# Designing a minibinder for peptide deformylase

The target is peptide deformylase from Gemmatimonadota.

Target sequence: MCGTRSRLPRRNTRWAGRSPRPRSVPRSGSCSITDVGPNDFLVWDDCFSFPELLVRVTRAHAVTVSYTDLKGKQRTMEAEGPMAELLQHEIDHLDGILALDRPSGVDPFAFRVEWEKLHPPEERYGPPKPREV

Starting minibinder: PSLEEQFNEVKAEAREVERKVAENPASDEIEDDLEDLNKKFLKVQRELAKDPELHPLYIEAQKVLANVMENGYDKLEAALQ

A model of the two together, with the target as the first chain:
């Protein structure tokens, strides 16, 4: 799948209330979004360079991604929810865009420790809603 | 079959893919298996999303899929380097 995994230390925590670093996909690096579903959701996303921060970001709830796999074959993947967020986060990194570059709404920053005292991990992902023009 | 039974079936398939990855992480089949698994999970997730009473299963499905996909691709990448 898409990503830049060889450039970062690996993390063993996902989704479950820890701040996971995304794990990368193919070494050939070509990866793009080819379709976007009609809904957005708000996400408290990890800040790659500042692991103690969460950033509120608007993401597409569903995407289709085209990528070159580890054997050089062209593939597509549909993703929704947390997987869609992960792919959009990783594709942004390939373009030099960080979660910090996409804050959304009022008070879009939180310290992880404080946020986690108040919220269970599943609240990192808001409900899908039609995209606002 | 019930939607919970369908979910249990795709979870069992995820465990089988994990076993195949652990046994031979460089296998030519792994990327196809992960792609097929993703498609099956999305079908179940979309049905789970329609029923608020099944929200805990919907959340679990998202977690299981993300974990299997990331771990599968990580192990494949490591084996080919």
């Amino acid at each position: 799948m898409c990503g830049t995994r060889s450039r970062l230390p690996r993390r063993n925590t996902r989704w479950a209330g820890r701040s996971p670093r995304p794990r990368s996909v193919p070494r050939s690096g070509s990866c793009s979004i080819t379709d976007v579903g009609p809904n957005d959701f708000l996400v408290w996303d990890d800040c790659f360079s500042f692991p103690e921060l969460l950033v509120r970001v608007t993401r597409a709830h569903a995407v289709t991604v085209s990528y070159t796999d580890l054997k050089g074959k062209q593939r597509t993947m549909e993703a929704e929810g947390p997987m869609a967020e992960l792919l959009q986060h990783e594709i942004d990194h390939l373009d030099g865009i960080l979660a910090l570059d996409r804050p959304s709404g009022v008070d879009p920053f939180a310290f992880r420790v404080e946020w986690e005292k108040l919220h269970p991990p599943e609240e990192r992902y808001g409900p899908p809603k039609p995209r606002e023009v | 079959p019930s939607l919970e039974e369908q979910f249990n079936e795709v979870k069992a398939e995820a465990r089988e893919v994990e076993r195949k990855v652990a046994e031979n992480p460089a296998s030519d089949e792994i990327e196809d298996d992960l792609e097929d698994l993703n498609k099956k999970f999305l079908k179940v997730q979309r049905e789970l999303a329609k029923d608020p009473e099944l929200h805990p299963l919907y959340i679990e499905a998202q977690k299981v899929l993300a974990n299997v996909m990331e771990n599968g691709y990580d192990k494949l990448e490591a084996a080919l380097q």

All structures and binding outcomes here are computed predictions, not measurements.

1. What happens when the starting design, our first baseline, takes E35W and K63L? Prediction: The mutant binds much more weakly, with no reliable placement on the target. The binder's Glu35, in helix 2, forms a salt bridge with target Arg75, which tryptophan cannot do. Its Lys63, in helix 3, has no lasting contact. Either mutation could be responsible.

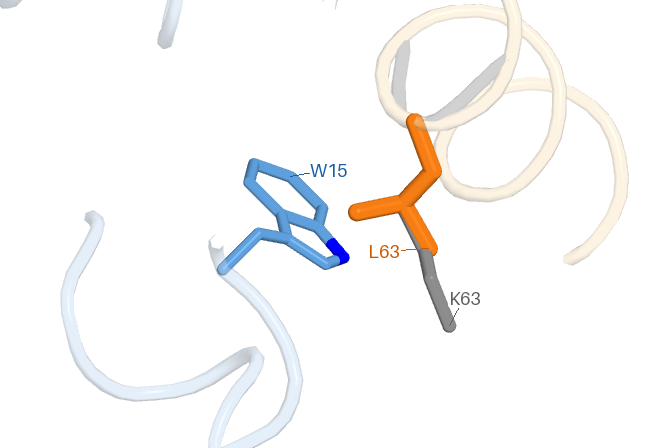
K63L near target Trp15, overlaid on the baseline pose, with the old side chain gray, the new one orange and target residues blue. These views use one predicted model apiece and draw its polar contacts as dashes; a bond that most other predictions lack is treated as absent in the text.

2. How do L42R and Y58Q affect binding? Prediction: The modelled interaction gets far weaker, and no convincing complex forms. In the baseline, Leu42 of helix 2 rests against target Glu78 and Glu80, while Tyr58 of helix 3 grazes target His61. Arginine might seem suited to those acids, but this pair of mutations shows no benefit.

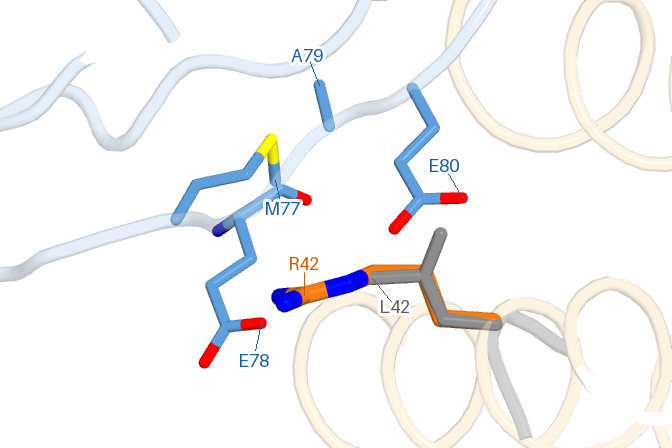
L42R overlaid on the baseline pose, beside target Met77, Glu78, Ala79 and Glu80.

3. What about E31H with E70R? Prediction: Affinity is lower. The binder's Glu31, in helix 2, lies against the like-charged target Asp69, and histidine keeps that contact without the negative charge. In helix 3, Arg70 reaches target Leu86, where Glu70 only brushed target Arg23. However, the binder moves, and its Arg46 stops packing against target Glu80.

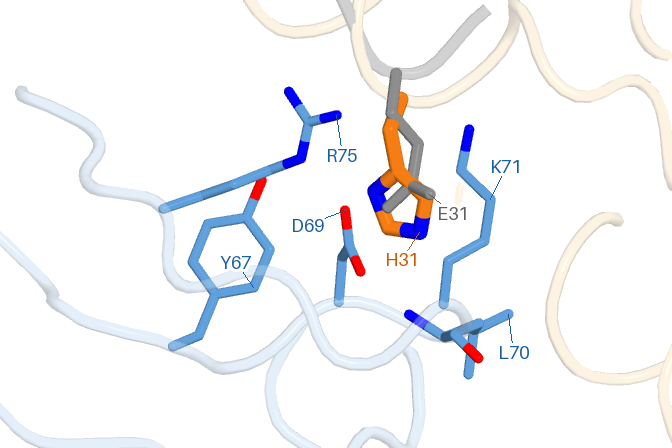
E31H with target Tyr67, Asp69 and Arg75.

4. What does K63M do alone? Prediction: Binding is much weaker, and the mutant cannot be placed with confidence. The binder's Lys63 has no persistent partner, so the contacts don't explain this result.

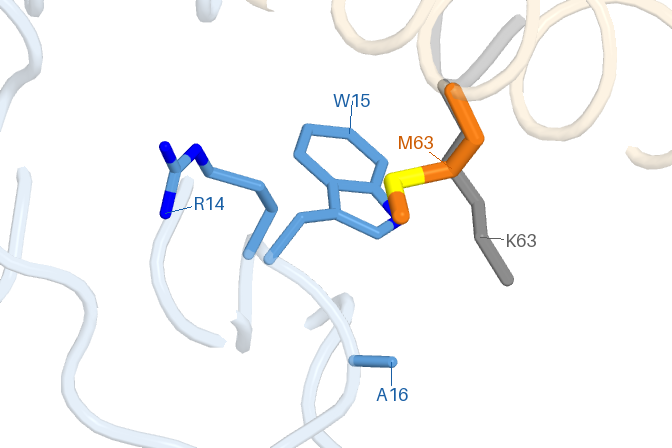
K63M overlaid on the baseline pose, near target Arg14, Trp15 and Ala16.

5. How does the binder respond to L42Y and E77L? Prediction: Affinity falls sharply, leaving no trustworthy binding mode. Tyrosine adds bulk where the binder's Leu42 meets target Glu78 and Glu80. Leucine removes an acid from helix 3 that skims target Arg5, Arg10, Arg27 and Leu70. Crowding or lost charge attraction could each contribute.

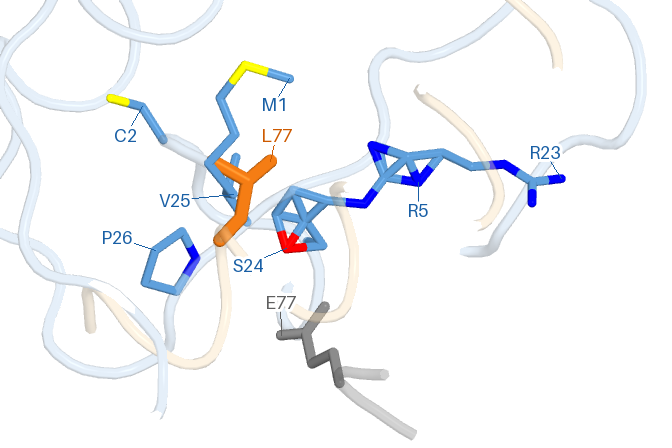
E77L overlaid on the baseline pose, near target Arg5, Arg23 and Val25.

6. What follows from E31A and K63E? Prediction: The mutant binds more weakly. The binder's position 31 trades contact with target Asp69 for contact with target Arg75, while Glu63, like the lysine, finds no regular partner. As the binder resettles, its Glu77 replaces its Leu76 against target Leu70.

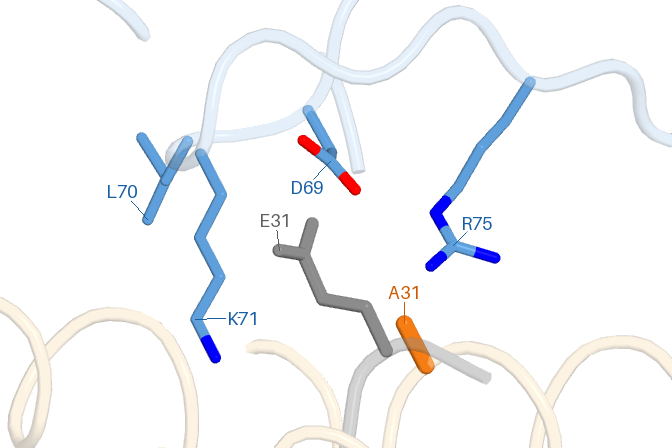
E31A with target Asp69, Leu70, Lys71 and Arg75.

7. And if E31A is paired with D74N? Prediction: The modelled interaction gets weaker. The binder's Ala31 only grazes target Arg75. In helix 3, Asp74 forms a salt bridge with target Arg14 and leans on target Arg23, and neutral asparagine keeps neither contact. Both mutations remove acids near arginines, which may explain the loss.

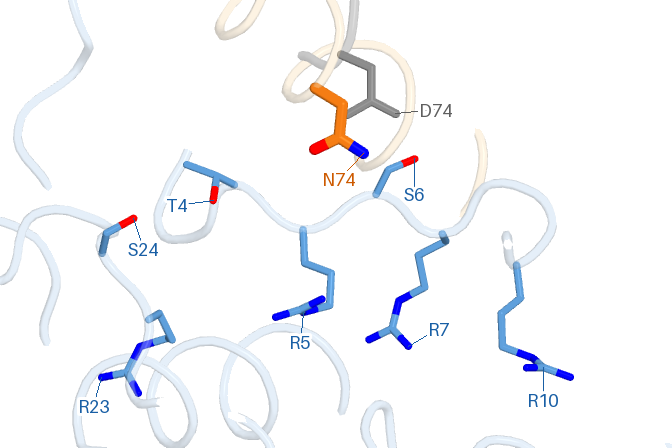
D74N with target Arg5, Arg7, Arg10 and Arg23.

8. What is the effect of I59K and Q62S in helix 3? Prediction: Affinity is much lower. The binder's Ser62 still touches target Pro82, as Gln62 does, and neither isoleucine nor lysine at 59 holds a contact. The contacts offer no clear cause.

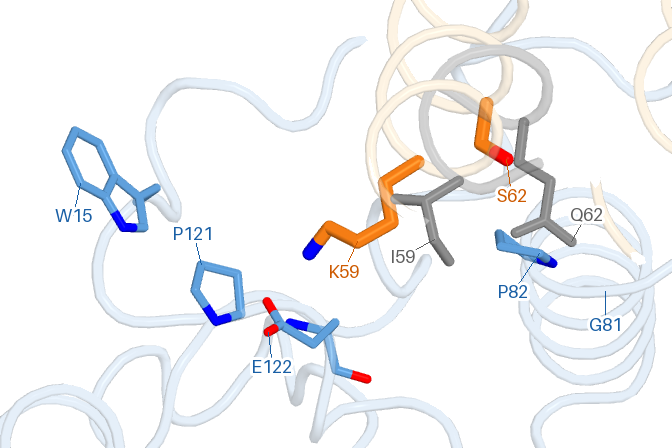
Q62S and I59K with target Trp15, Pro82 and Glu122.

9. Does L80I, at the end of helix 3, change anything? Prediction: Affinity is about the same. Both side chains sit against target Leu70, suggesting that either hydrophobic shape serves. The binder adjusts, bringing its Glu31 to target Leu70 and its Gln81 to target Arg23, but the mutation is not kept.

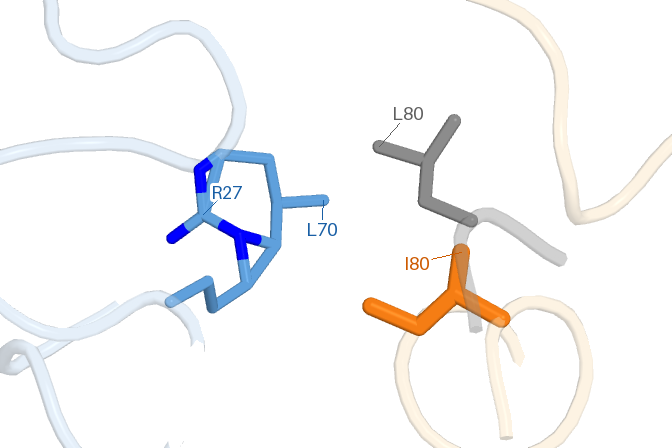
L80I with target Arg27 and Leu70.

10. What does A66D do in the middle of helix 3? Prediction: Binding strength is essentially unchanged. Aspartate touches target Met83 just as alanine does, and a repositioning brings the binder's Glu77 against target Leu70. The site appears to tolerate a small charged group without rewarding it, so the baseline keeps Ala66.

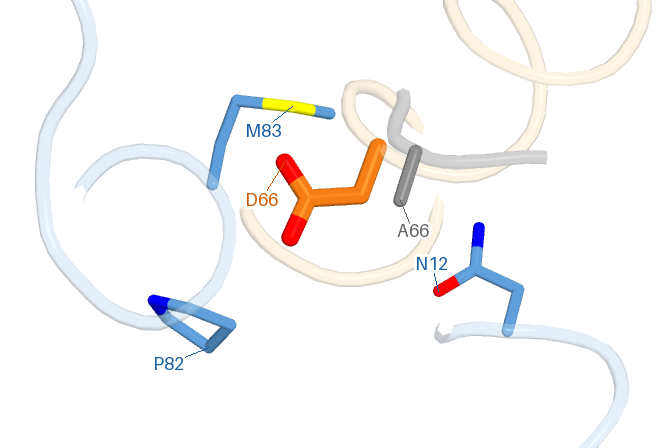
A66D with target Asn12, Pro82 and Met83.

11. How do E70Q and L76H fare together? Prediction: The mutant binds more tightly. The binder's Gln70 lies against target Leu86, a nonpolar neighbor that may suit a neutral amide better than a charge. Its His76 only brushes target Leu70, which Leu76 contacted fully, and its Glu77 moves in there. In the new orientation, binder Glu31 also forms a salt bridge with target Arg75. Neither mutation can be credited alone, and both enter the baseline.

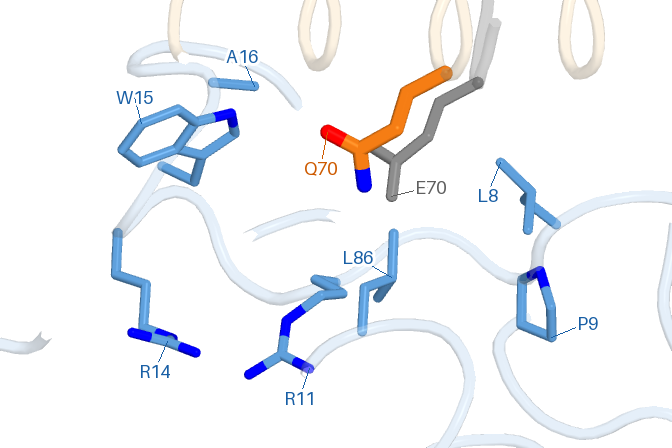
E70Q with target Arg11, Arg14, Trp15 and Leu86.

12. On this baseline, what do E31W and E77N do? Prediction: The modelled interaction gets much weaker. The binder's Asn77 stays against target Leu70. Its Trp31 spreads over target Met1, Tyr67, Asp69 and Arg75 and hydrogen bonds to Tyr67, but gives up the Arg75 salt bridge. The binder also moves, separating its Ala66 from target Met83 and its Gln70 from target Leu86. Extra contact in one place can come with losses elsewhere.

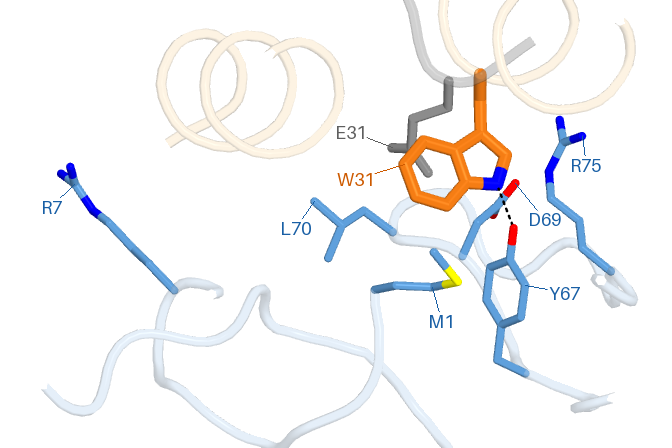
E31W with target Met1, Tyr67, Asp69 and Arg75.

13. What about reversing a charge with E31K? Prediction: Affinity drops steeply. Lysine could in principle pair with target Asp69, but it makes only glancing contact with that residue and with target Arg75. The salt bridge disappears, and the binder's Glu77 leaves target Leu70. This single mutation suggests that attraction to Arg75 matters more than repulsion from Asp69.

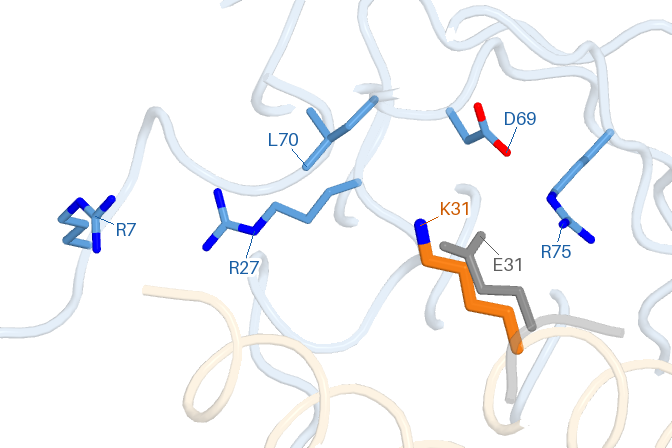
E31K with target Asp69, Leu70 and Arg75.

14. What comes of combining E31A with Q62L? Prediction: The mutant binds far more weakly and has no dependable docked position. Alanine cannot bridge to target Arg75, and leucine replaces the binder's polar Gln62 beside target Pro82. Their separate effects are unknown.

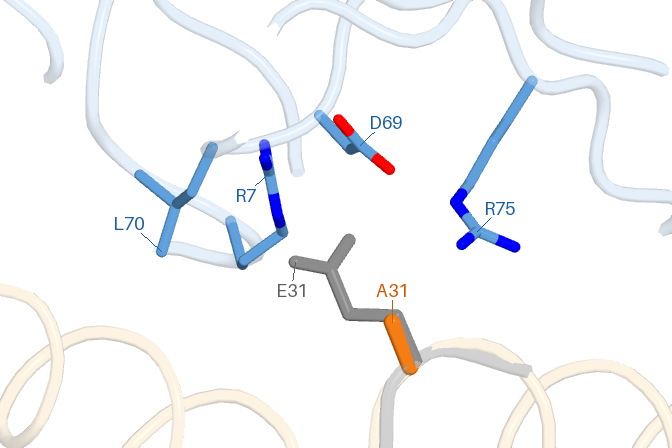
E31A overlaid on the baseline pose, near target Asp69, Leu70 and Arg75.

15. How do E35K and Y73S affect the complex? Prediction: The modelled interaction weakens greatly, and the binder's placement becomes uncertain. Lysine puts a positive charge where the binder's Glu35 pairs with target Arg75. Serine is probably too short to replace the hydrogen bond from Tyr73, in helix 3, to target Tyr67.

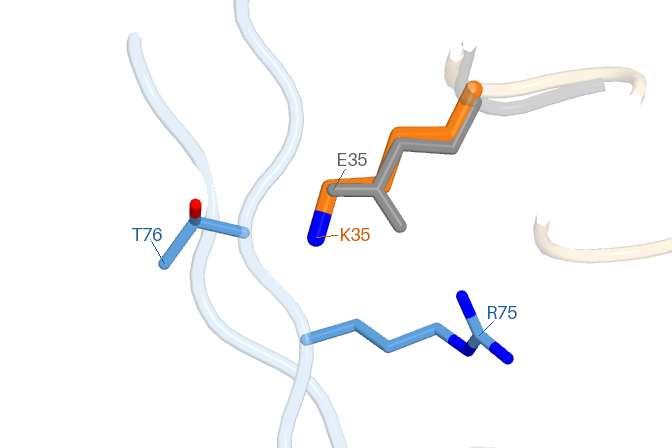
E35K overlaid on the baseline pose, beside target Arg75 and Thr76.

16. What happens with L3A and Q62E? Prediction: Affinity is far lower. The binder's position 3, in helix 1, holds no contact before or after, and its Glu62 still meets target Pro82. Yet the binder shifts, and its Arg46, Ala66 and Gln70 lose their packing against target Glu80, Met83 and Leu86, respectively. The added charge or a disturbed helix 1 could be the cause.

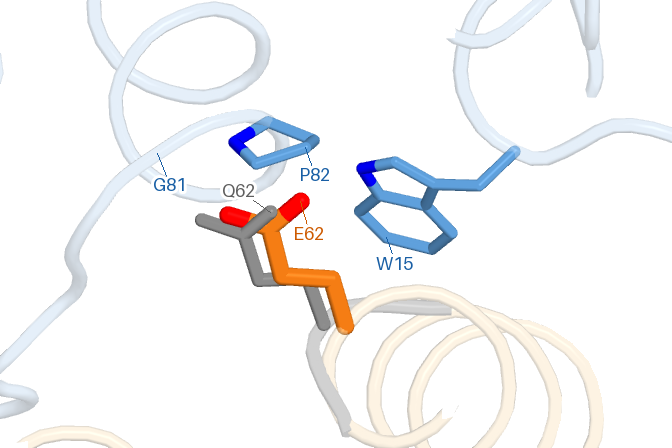
Q62E with target Trp15, Gly81 and Pro82.

17. What does A66Y do? Prediction: The mutant binds more tightly. Where the binder's Ala66 reaches only target Met83, tyrosine nestles among target Trp15, Pro82, Met83 and Leu86 as the binder resettles. Its ring probably covers a hydrophobic patch that alanine and aspartate are too small to fill. The mutation is kept.

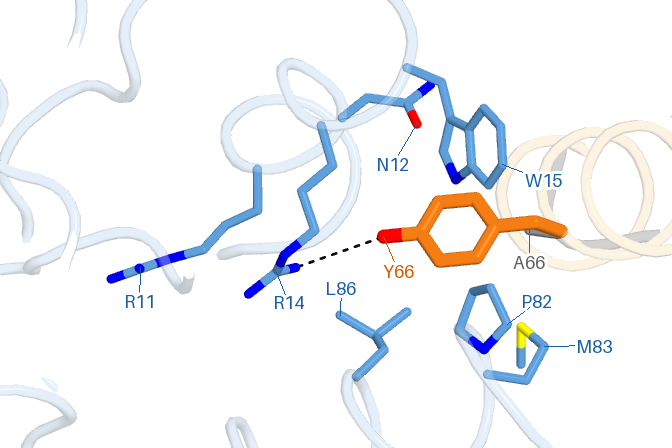
A66Y with target Trp15, Pro82, Met83 and Leu86.

The best design carries A66Y, E70Q and L76H. It has a confidently modelled interface and is predicted to bind far more tightly than the starting design.

Final sequence: PSLEEQFNEVKAEAREVERKVAENPASDEIEDDLEDLNKKFLKVQRELAKDPELHPLYIEAQKVLYNVMQNGYDKHEAALQ

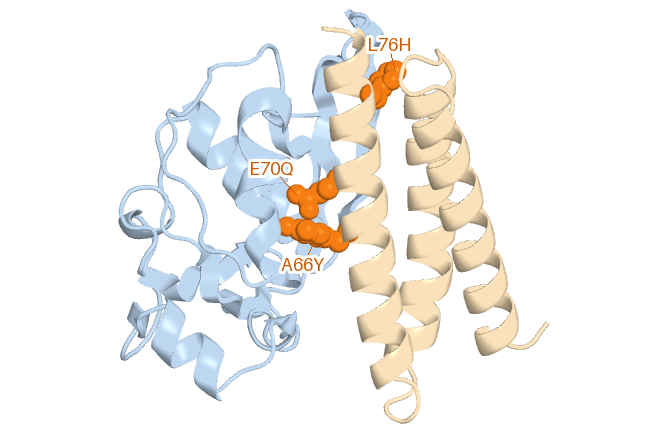
The final complex, with the target pale blue, the binder pale orange and the side chains that differ from the start as orange spheres.

## What the target wants from a binder

Around helix 2, the predictions favor complementary charges. The binder's Asp28 pairs with target Lys71, its Asp32 with target Lys73 and Arg75, and its Glu31 and Glu35 with Arg75 too. Further along, binder Asn38 hydrogen bonds to the backbone of target Glu78, while binder Leu42 and Arg46 meet target Glu78 and Glu80, the arginine through salt bridges.

On helix 3, they favor covering nonpolar surface, most clearly with tyrosine at binder position 66. Beside it, binder Gln62 lies against target Pro82, binder Met69 against target Met77 and Met83, and neutral binder Gln70 against target Leu86. The binder's Tyr73 hydrogen bonds to target Tyr67, and leucine or isoleucine at its position 80 suits target Leu70.

The predictions argue against lysine at binder position 31 and methionine in place of Lys63, which touches target Trp15 in the final design. Replacing the binder's Glu35, Leu42 or Gln62 also accompanies much lower predicted affinity, though only in double mutants, so those warnings are less certain.